Engineer: The target is profilin from Viridiplantae.
Target sequence: MSWDGYIDSYLMCALPSGQLKSAGIIGLDGVVWARSENFPDLSEAEVQSLIGGFKDEKTLSESGLKLGGVKYMLVQGDQGVVIRAKKGPGLSPKGGATIKKTATALIIGLYEDPVQHSDCNVVVEQLGDYLIQQSY
Starting binder, 68 residues: QLSEAELAAGLLDLFRERMRELGRKLSDGEKETLRRMRAEFERMRKRSKNKKAFDELIARIDRALREQ

Co-folded model of the target and the binder:
């Protein structure tokens, strides 16, 4: 219930380069804790592939990931806790994703131009760091 | 597991910390975000056993908006 506040008031707040397209917080068991209205429905296969990608960066780099059927290609992974990705070639509008993994959840931010990847990274990773600090 | 009051406090703390890092006055969008938080905290206060915690959070928001 109050998890909606983290979506609506923190992740979806105005950033220097604009507002994220959508955001979600999903438990590693696949249960959605909160999401913005326009956050895509992730299939169970997409969630499991994402979790597996934190453990297997090579396969993630070669195959990319799908979120709501939209293809993203890995730009950078960081020690199994962050995935930073951009929409696959040919997709419009251009954009990307930041996914932060905690012990219990995935914090996901999706952005499109003109929103900068660094602004998306900052808010998603800061919320993830806070949740880790709270033992999530 | 965090209580509703603890989640609300964390949300406000995260938002205020980010604003401090930017080192500027609140934009109109940021003020509107604080007003939405305030409305949510009022709703949570109505059903909460810990009304004092929400009163303190609401007072923090009011102070932040007044200082602009």
């Amino acid at each position: 219930m109050s998890w909606d506040g983290y979506i609506d008031s923190y992740l979806m707040c105005a950033l220097p380069s604009g507002q994220l397209k959508s955001a979600g917080i999903i438990g590693l068991d696949g249960v959605v804790w909160a999401r913005s209205e326009n956050f895509p429905d992730l299939s169970e296969a997409e969630v499991q592939s994402l979790i597996g990608g934190f453990k297997d960066e090579k396969t993630l780099s070669e195959s990319g990931l799908k979120l709501g059927g939209v293809k993203y290609m890995l730009v950078q992974g960081d020690q199994g806790v962050v995935i930073r990705a951009k929409k696959g070639p040919g997709l419009s509008p251009k954009g990307g994703a930041t996914i932060k993994k905690t012990a219990t959840a995935l914090i996901i931010g999706l952005y499109e131009d003109p929103v900068q990847h660094s602004d998306c990274n900052v808010v998603v990773e800061q919320l993830g760091d806070y949740l880790i600090q709270q033992s999530y | 597991q965090l209580s509703e009051a603890e989640l609300a406090a964390g949300l406000l703390d995260l938002f205020r910390e980010r604003m401090r890092e930017l080192g500027r006055k609140l934009s109109d969008g940021e003020k509107e975000t604080l007003r939405r938080m305030r409305a949510e905290f009022e709703r949570m206060r109505k059903r909460s056993k810990n009304k004092k915690a929400f009163d303190e959070l609401i007072a923090r928001i009011d102070r932040a908006l007044r200082e602009q």

Analyst: Every structure and every outcome discussed here is computed, not measured, so real binding could turn out differently.

Engineer: The starting design is the first parent. The first candidate is L11I/F15L, both in the binder's helix 1. L11 sits against target G5, Y6 and S9, and its backbone hydrogen-bonds to Y6. F15 lightly meets target S9, Y10 and C13. Better binder, worse binder, or equivalent?

Analyst: Worse binder, by the prediction, so the parent stays. The model gives no reliable pose for the variant, so there are no new contacts to read. Both replacements are still hydrophobic, but F15L gives up an aromatic ring, which may matter. The pair can't be separated here.

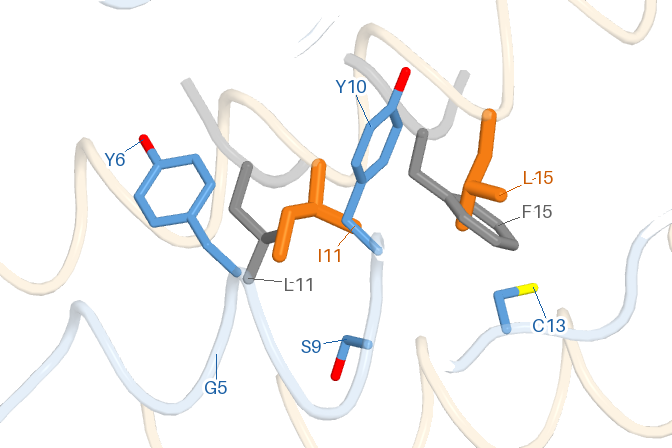
Close-up of L11I/F15L laid onto the earlier design's pose, with the old side chains gray, the new ones orange, and target residues G5, Y6, S9, Y10 and C13 blue. These views use one predicted model apiece and draw its polar contacts as dashes; only those that persist from model to model count as bonds in the text.

Engineer: Next is L12Y, one position along in helix 1. L12 has no lasting contact with the target. How would you characterise the impact of this edit on the bound state?

Analyst: The bound state is predicted to be stabilised, and L12Y joins the parent. Y12 has no lasting target contact either, so the contacts don't explain the gain. The edit swaps a purely greasy side chain for a larger aromatic one with a hydroxyl, but how that helps remains open.

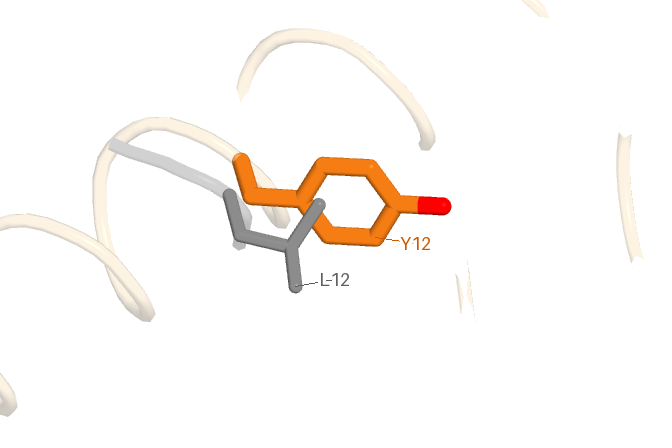
Close-up of L12Y, old side chain gray and new one orange, with no target residue close enough to be drawn.

Engineer: On the parent with Y12, take E4P/L14A/T33D. In helix 1, E4 grazes target M1, and L14 lies against target Y10 and Y130. T33, in helix 2, rests on target S9. Would this variant outcompete the parent for the target?

Analyst: No, plausibly it would lose, and the predicted gap is large. No dependable pose comes back. L14A removes most of a hydrophobic side chain that met two tyrosines, a likely cost, though the other two edits may share the blame.

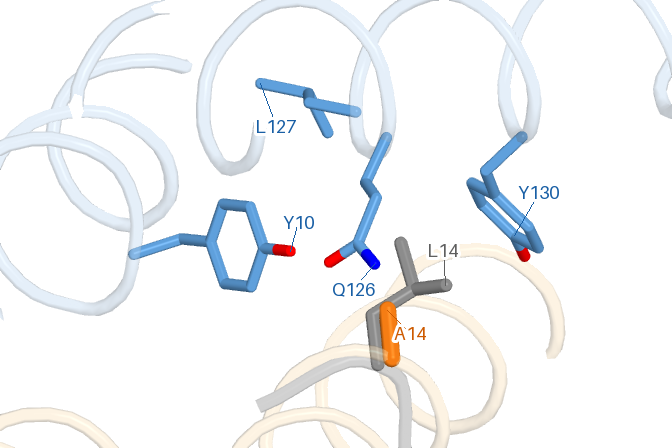
Close-up of L14A, old side chain gray and new one orange, with target residues Y10, Q126, L127 and Y130 in blue.

Engineer: Now E4M/L7Q/L11R, all in helix 1. E4 has its light contact with target M1, L7 sits among target M1, W3 and Y6, and L11 lies against Y6. Is this variant a poorer binder of the target than the parent?

Analyst: Yes, a far poorer binder, according to the model, which can't place it reliably. The probable problem is polarity: L7Q and L11R put a polar and a charged side chain where two leucines met mostly hydrophobic and aromatic target residues. E4M can't be judged separately.

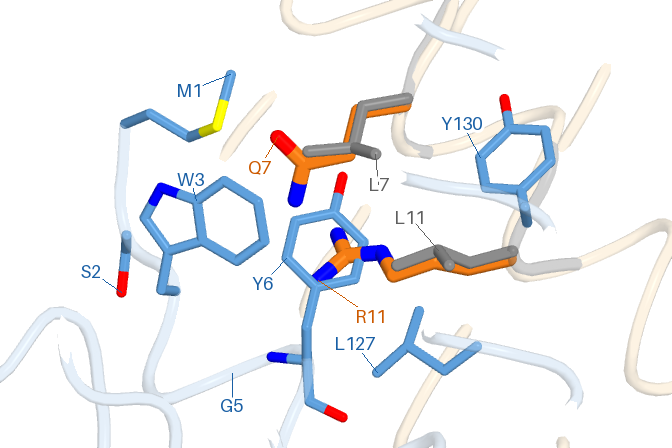
Close-up of L7Q and L11R laid onto the earlier design's pose, old side chains gray and new ones orange, with target residues M1, S2, W3, G5, Y6, L127 and Y130 in blue.

Engineer: The next candidate is a single edit in helix 2, M37F. M37 only brushes target S9. Better binder, worse binder, or equivalent?

Analyst: Worse binder, as predicted, and the parent stands. Yet F37 makes fuller contact with target S9 and adds Y10. Elsewhere, the binder's L7 gains target Y130 while L2, in the loop before helix 1, loses Y136. The local contacts improve, so they don't explain the ranking; the loss at L2 may contribute.

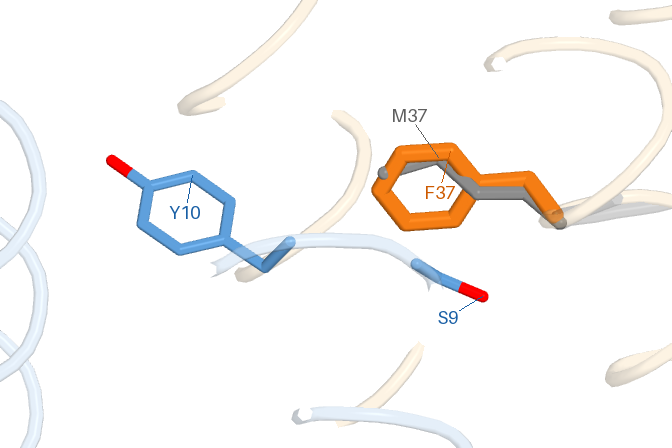
Close-up of M37F, old side chain gray and new one orange, with target residues S9 and Y10 in blue.

Engineer: Then R18H, in helix 1. R18 lies within light reach of target Y10, C13, L15, V123 and Q126. How would you characterise the impact on the bound state?

Analyst: The bound state is predicted to be strongly destabilised. The variant has no trustworthy pose, so its contacts are unknown. Histidine is shorter than arginine and usually carries less positive charge, so it may not replace what arginine does here. This is a lone edit, so the loss belongs to position 18.

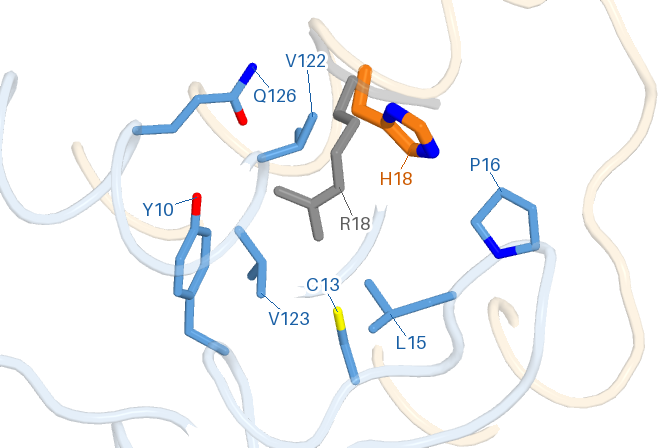
Close-up of R18H laid onto the earlier design's pose, old side chain gray and new one orange, with target residues Y10, C13, L15, P16, V122, V123 and Q126 in blue.

Engineer: Now L7M/E21K, both in helix 1. L7 sits against target M1, W3 and Y6, while E21 has no lasting contact. Would this variant outcompete the parent?

Analyst: Yes, plausibly it would, so both edits are carried forward. M7 keeps L7's modelled contacts, adds target S2, and its backbone hydrogen-bonds to Y6. K21 lightly meets target Q126, and the binder's M44, in helix 2, now reaches M1. Methionine keeps position 7 hydrophobic, which probably suits these neighbours, but the gain can't be divided between the two edits.

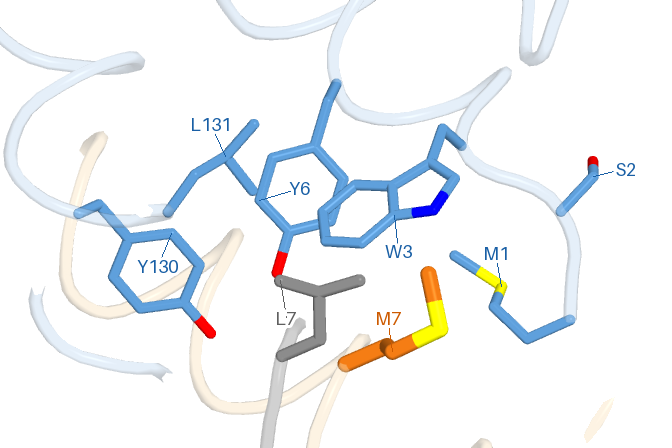
Close-up of L7M, old side chain gray and new one orange, with target residues M1, S2, W3, Y6, Y130 and L131 in blue.

Engineer: The parent now carries M7, Y12 and K21. Take L11M/R18Q, in helix 1. L11 lies against target G5, Y6 and S9, with a backbone hydrogen bond to Y6. R18 lies against Y10 and V123, and its side chain hydrogen-bonds to Y10's backbone. Is this variant a poorer binder than the parent?

Analyst: Yes, a much poorer binder in the model's ranking, with no pose firm enough to interpret. R18Q removes a positive charge and shortens the side chain, which may weaken its hold near Y10. L11M keeps a hydrophobic side chain, but its own effect is hidden by the pairing.

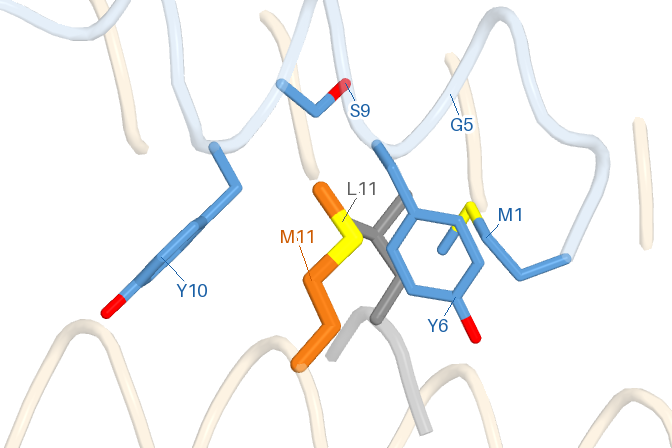
Close-up of L11M, old side chain gray and new one orange, with target residues M1, G5, Y6, S9 and Y10 in blue.

Engineer: Next, Q1M/E4A/L14F. Q1, in the opening loop, grazes target Y136. E4 touches target M1, and its side chain hydrogen-bonds to M1's backbone. L14 sits among Y6, Y10 and Y130. Better binder, worse binder, or equivalent?

Analyst: Worse binder, by a wide predicted margin. The model finds no secure pose. Alanine at position 4 can't make the side-chain hydrogen bond that glutamate made, a likely part of the loss. L14F is bulkier, but its share is unknown.

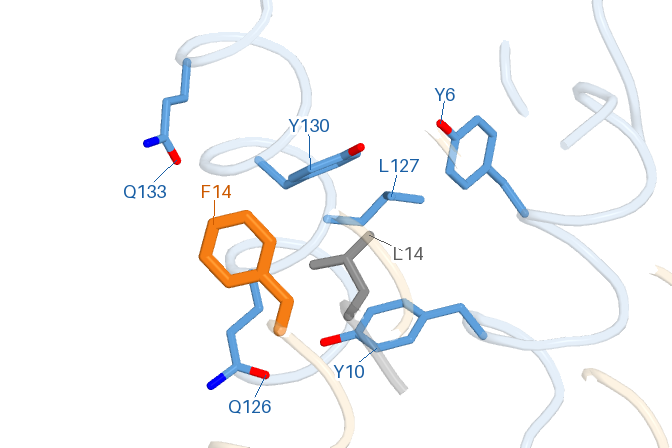
Close-up of L14F, old side chain gray and new one orange, with target residues Y6, Y10, Q126, L127, Y130 and Q133 in blue.

Engineer: Now L14M/R18I, in helix 1. L14 has its three target tyrosines, Y6, Y10 and Y130. R18 touches Y10 and V123 and holds the hydrogen bond to Y10's backbone. How would you characterise the impact on the bound state?

Analyst: The bound state is predicted to be heavily destabilised, again without a pose worth reading. Isoleucine has neither arginine's charge nor a side chain able to hydrogen-bond, so R18I probably costs the link to Y10. L14M changes at the same time, so the blame stays shared.

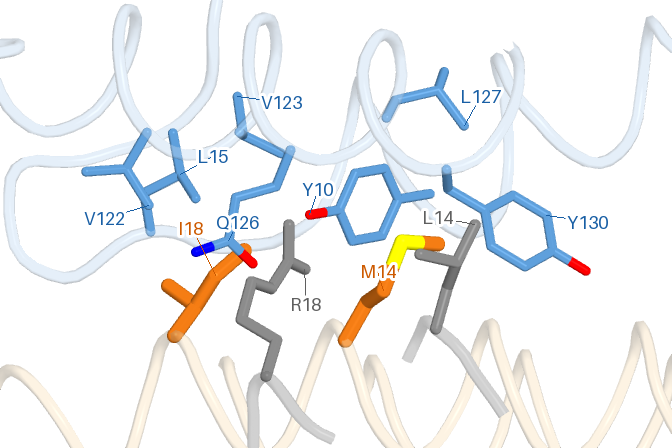
Close-up of L14M and R18I, old side chains gray and new ones orange, with target residues Y10, L15, V122, V123, Q126, L127 and Y130 in blue.

Engineer: The next candidate is Q1E/E4M/L11I. Q1 brushes target Y136, and E4's side chain hydrogen-bonds to the backbone of M1. L11 contacts G5, Y6 and S9, and its backbone bonds to Y6. Would this variant outcompete the parent?

Analyst: No, plausibly it would lose, and badly. Its placement is too uncertain to show new contacts. E4M trades a charged side chain for an uncharged, hydrophobic one, which may forfeit the bond to M1. The three edits can't be told apart.

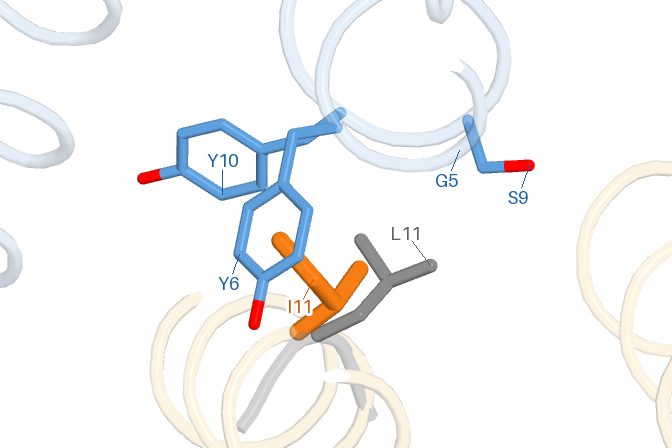
Close-up of L11I laid onto the earlier design's pose, old side chain gray and new one orange, with target residues G5, Y6, S9 and Y10 in blue.

Engineer: Then M7N/G10W, in helix 1. M7 meets target M1, S2, W3 and Y6, with its backbone bonded to Y6. G10 comes lightly against Y6 and Y130. Is this variant a poorer binder than the parent?

Analyst: Yes, far poorer, on the prediction, and no clear pose emerges. M7N places a polar side chain in a largely hydrophobic setting, while G10W puts the largest side chain where there was none. Either could be responsible.

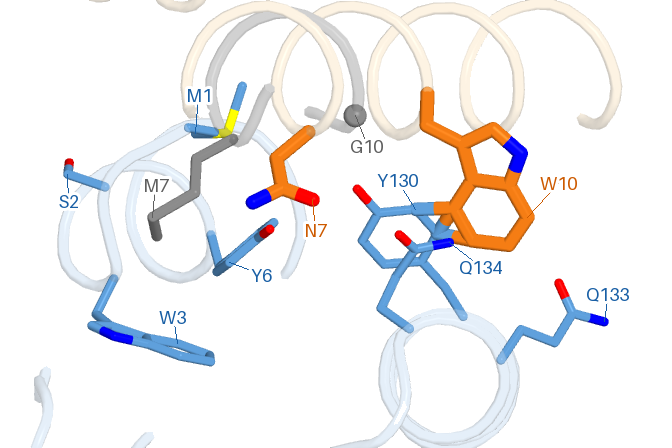
Close-up of M7N and G10W, old side chains gray and new ones orange, with target residues M1, S2, W3, Y6, Y130, Q133 and Q134 in blue.

Engineer: Now G10I/M37Q. G10 has the same light contact with target Y6 and Y130, and M37, in helix 2, lies against S9. Better binder, worse binder, or equivalent?

Analyst: Worse binder, with a large predicted drop and no settled pose. G10I adds bulk at a position close to the target, so crowding is a reasonable suspicion. M37Q also swaps a hydrophobic side chain for a polar one, and the pair leaves the cause open.

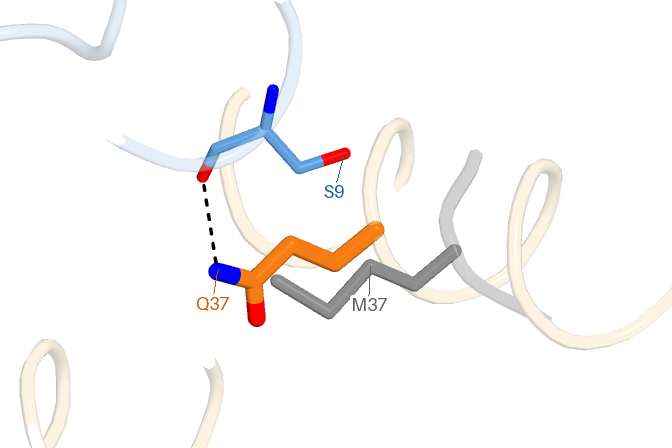
Close-up of M37Q, old side chain gray and new one orange, with target residue S9 in blue.

Engineer: Here is L14M alone. L14 sits against target Y6, Y10 and Y130. How would you characterise the impact on the bound state?

Analyst: The bound state is predicted to be strongly destabilised, though this time there are contacts to read. M14 keeps all three tyrosines and adds target L127, and the binder's L11 gains Y10. But three hydrogen bonds vanish: L2's backbone to Y136, L11's backbone to Y6, and R18's side chain to Y10's backbone. Those losses probably outweigh the added contact.

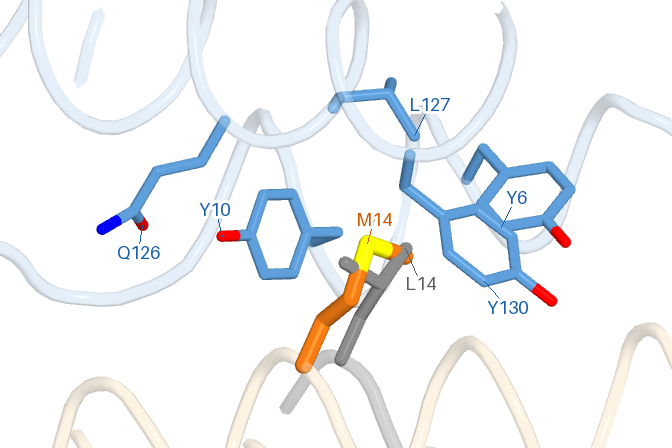
Close-up of L14M, old side chain gray and new one orange, with target residues Y6, Y10, Q126, L127 and Y130 in blue.

Engineer: Next, L11I/F15A, in helix 1. L11 contacts target G5, Y6 and S9 and has its backbone bond to Y6. F15 lies against C13. Would this variant outcompete the parent?

Analyst: No, plausibly it would lose by a wide margin. I11 keeps G5 and Y6 but drops S9 and the backbone bond, and A15 only skims Y10. Also gone are E4's bond to M1's backbone, M7's backbone bond to Y6, and L14's contact with Y6. F15A removes a whole ring, likely leaving less hydrophobic contact, but L11I may contribute too.

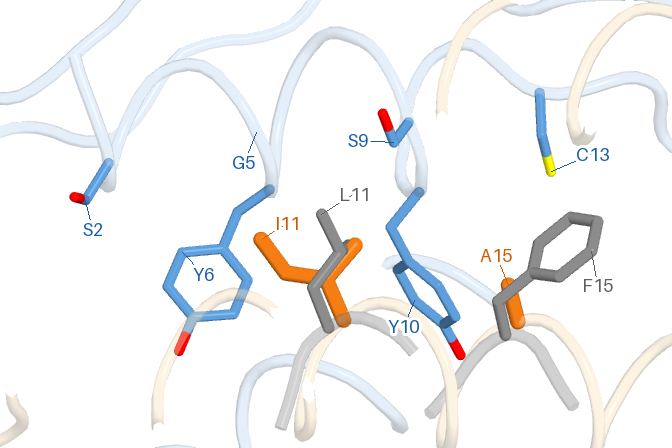
Close-up of L11I and F15A, old side chains gray and new ones orange, with target residues S2, G5, Y6, S9, Y10 and C13 in blue.

Engineer: Now L11E/L14N. L11 has the same contacts with target G5, Y6 and S9, plus the backbone bond to Y6, and L14 has its three tyrosines. Is this variant a poorer binder than the parent?

Analyst: Yes, a far poorer binder by the model's estimate, with no pose to rely on. A negative charge and a polar amide replace two leucines at the centre of helix 1's contacts, which probably suits these tyrosines badly. The edits aren't separated.

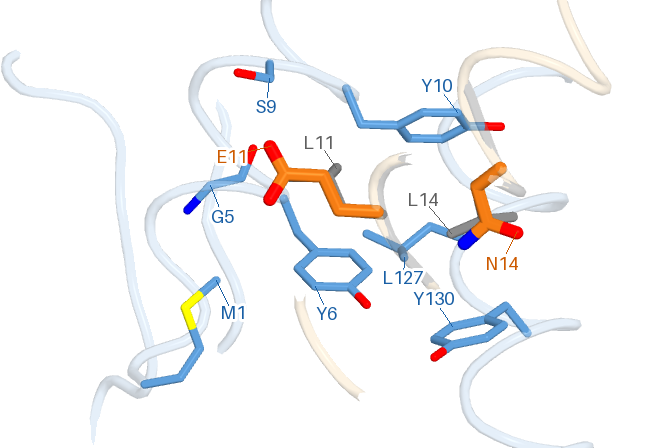
Close-up of L11E and L14N laid onto the earlier design's pose, old side chains gray and new ones orange, with target residues M1, G5, Y6, S9, Y10, L127 and Y130 in blue.

Engineer: The next candidate is Q1K/L14M. Q1 grazes target Y136, and L14 sits against Y6, Y10 and Y130. Better binder, worse binder, or equivalent?

Analyst: Worse binder, and predicted to be much worse. The binder shifts on the target. K1 finds no lasting contact, and M14 keeps Y10 and Y130 but not Y6. L2 and M7 both gain Y130, and M7's backbone bonds to it, but L2 loses Y136 entirely and E4 loses its bond to M1. L14M alone also ranks far below the parent, so Q1K evidently doesn't rescue it.

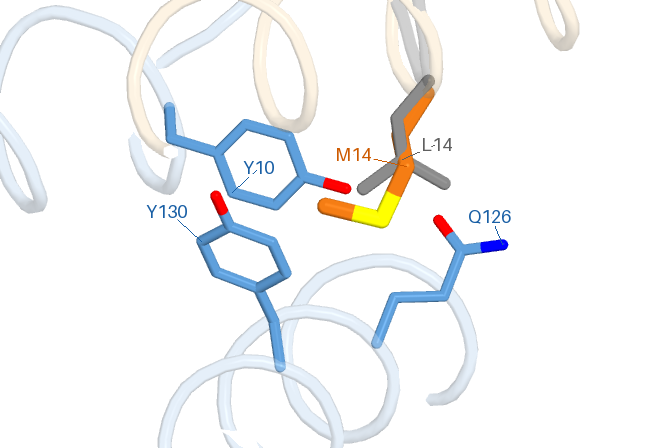
Close-up of L14M with the old binder laid onto the new pose, old side chain gray and new one orange, with target residues Y10, Q126 and Y130 in blue.

Engineer: Now Q1R/M37F/M44V. Q1 brushes target Y136. In helix 2, M37 lies against S9 and M44 against M1. How would you characterise the impact on the bound state?

Analyst: The bound state is predicted to be stabilised, and all three edits enter the parent. The binder shifts again. R1 lightly meets target Q134, F37 contacts M1, S9 and Y10, and V44 has only a slight touch on M1 and S2. L2 trades Y136 for Y130 and a backbone bond to Q134, while M7 gains Y130 and loses W3. The aromatic F37 probably helps by reaching more of the target, but M37F alone ranked worse in an earlier parent, so its benefit may depend on its companions or the changed background.

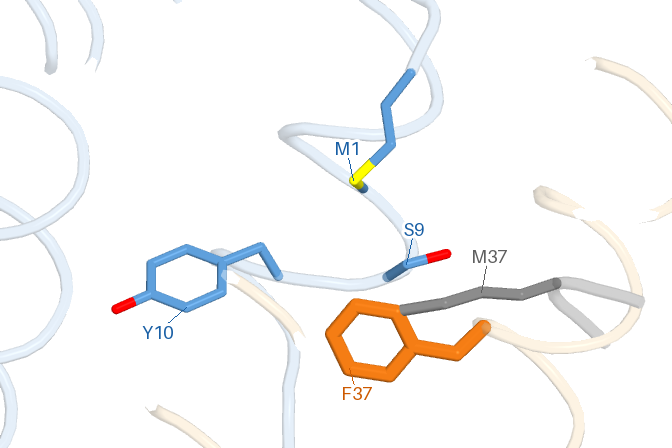
Close-up of M37F, old side chain gray and new one orange, with target residues M1, S9 and Y10 in blue.

Engineer: Which design is best overall?

Analyst: This latest parent, carrying Q1R, L7M, L12Y, E21K, M37F and M44V. It is predicted to bind far better than the starting design, and its modelled pose is a confident one.
Final binder: RLSEAEMAAGLYDLFRERMRKLGRKLSDGEKETLRRFRAEFERVRKRSKNKKAFDELIARIDRALREQ

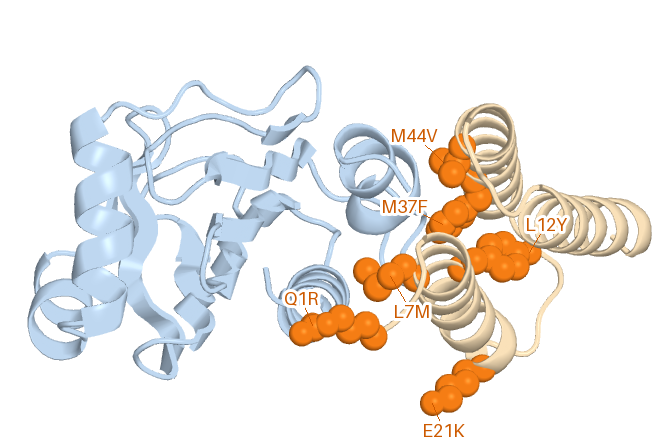
The whole final complex, with the target pale blue, the binder pale orange, and the side chains that differ from the start shown as orange spheres.

Engineer: So what does this target want from a binder?

Analyst: The predictions favor a hydrophobic stripe along helix 1. In the final model, M7, L11 and L14 cover target residues that include Y6, Y10 and Y130, and F15 reaches C13 and A14. Leucine is the safest choice at 14: methionine fails there even alone, and alanine, phenylalanine and asparagine all sit in losing combinations. Leucine also looks best at 11, though isoleucine, methionine, arginine and glutamate were tried only alongside other edits. Position 7 seems to want a hydrophobic side chain; methionine came in with a winning pair, while glutamine and asparagine appear only in losing groups. Keeping the ring at 15 looks prudent, with the same doubt.

Polar side chains matter at particular points. R18 hydrogen-bonds to target Y10 and Q126 in the final model, and replacing it with histidine alone is costly. E4's side chain bonds to M1's backbone, and every candidate that changes it loses, always in company. Glycine at 10 is worth keeping, since both bulky replacements belong to losing pairs.

Helix 2 supplies the other side of the grip. T33 and R36 hydrogen-bond to target backbone, E40 bonds to S2, and F37 covers M1, S9 and Y10. Phenylalanine at 37 is favored in the final setting, not everywhere. Y12 helps on its own for reasons the contacts don't show.

What to avoid, on these predictions, is polarity or charge in the helix 1 stripe, the loss of R18, and the assumption that more contact means better binding. L14M gains contacts and still falls far behind.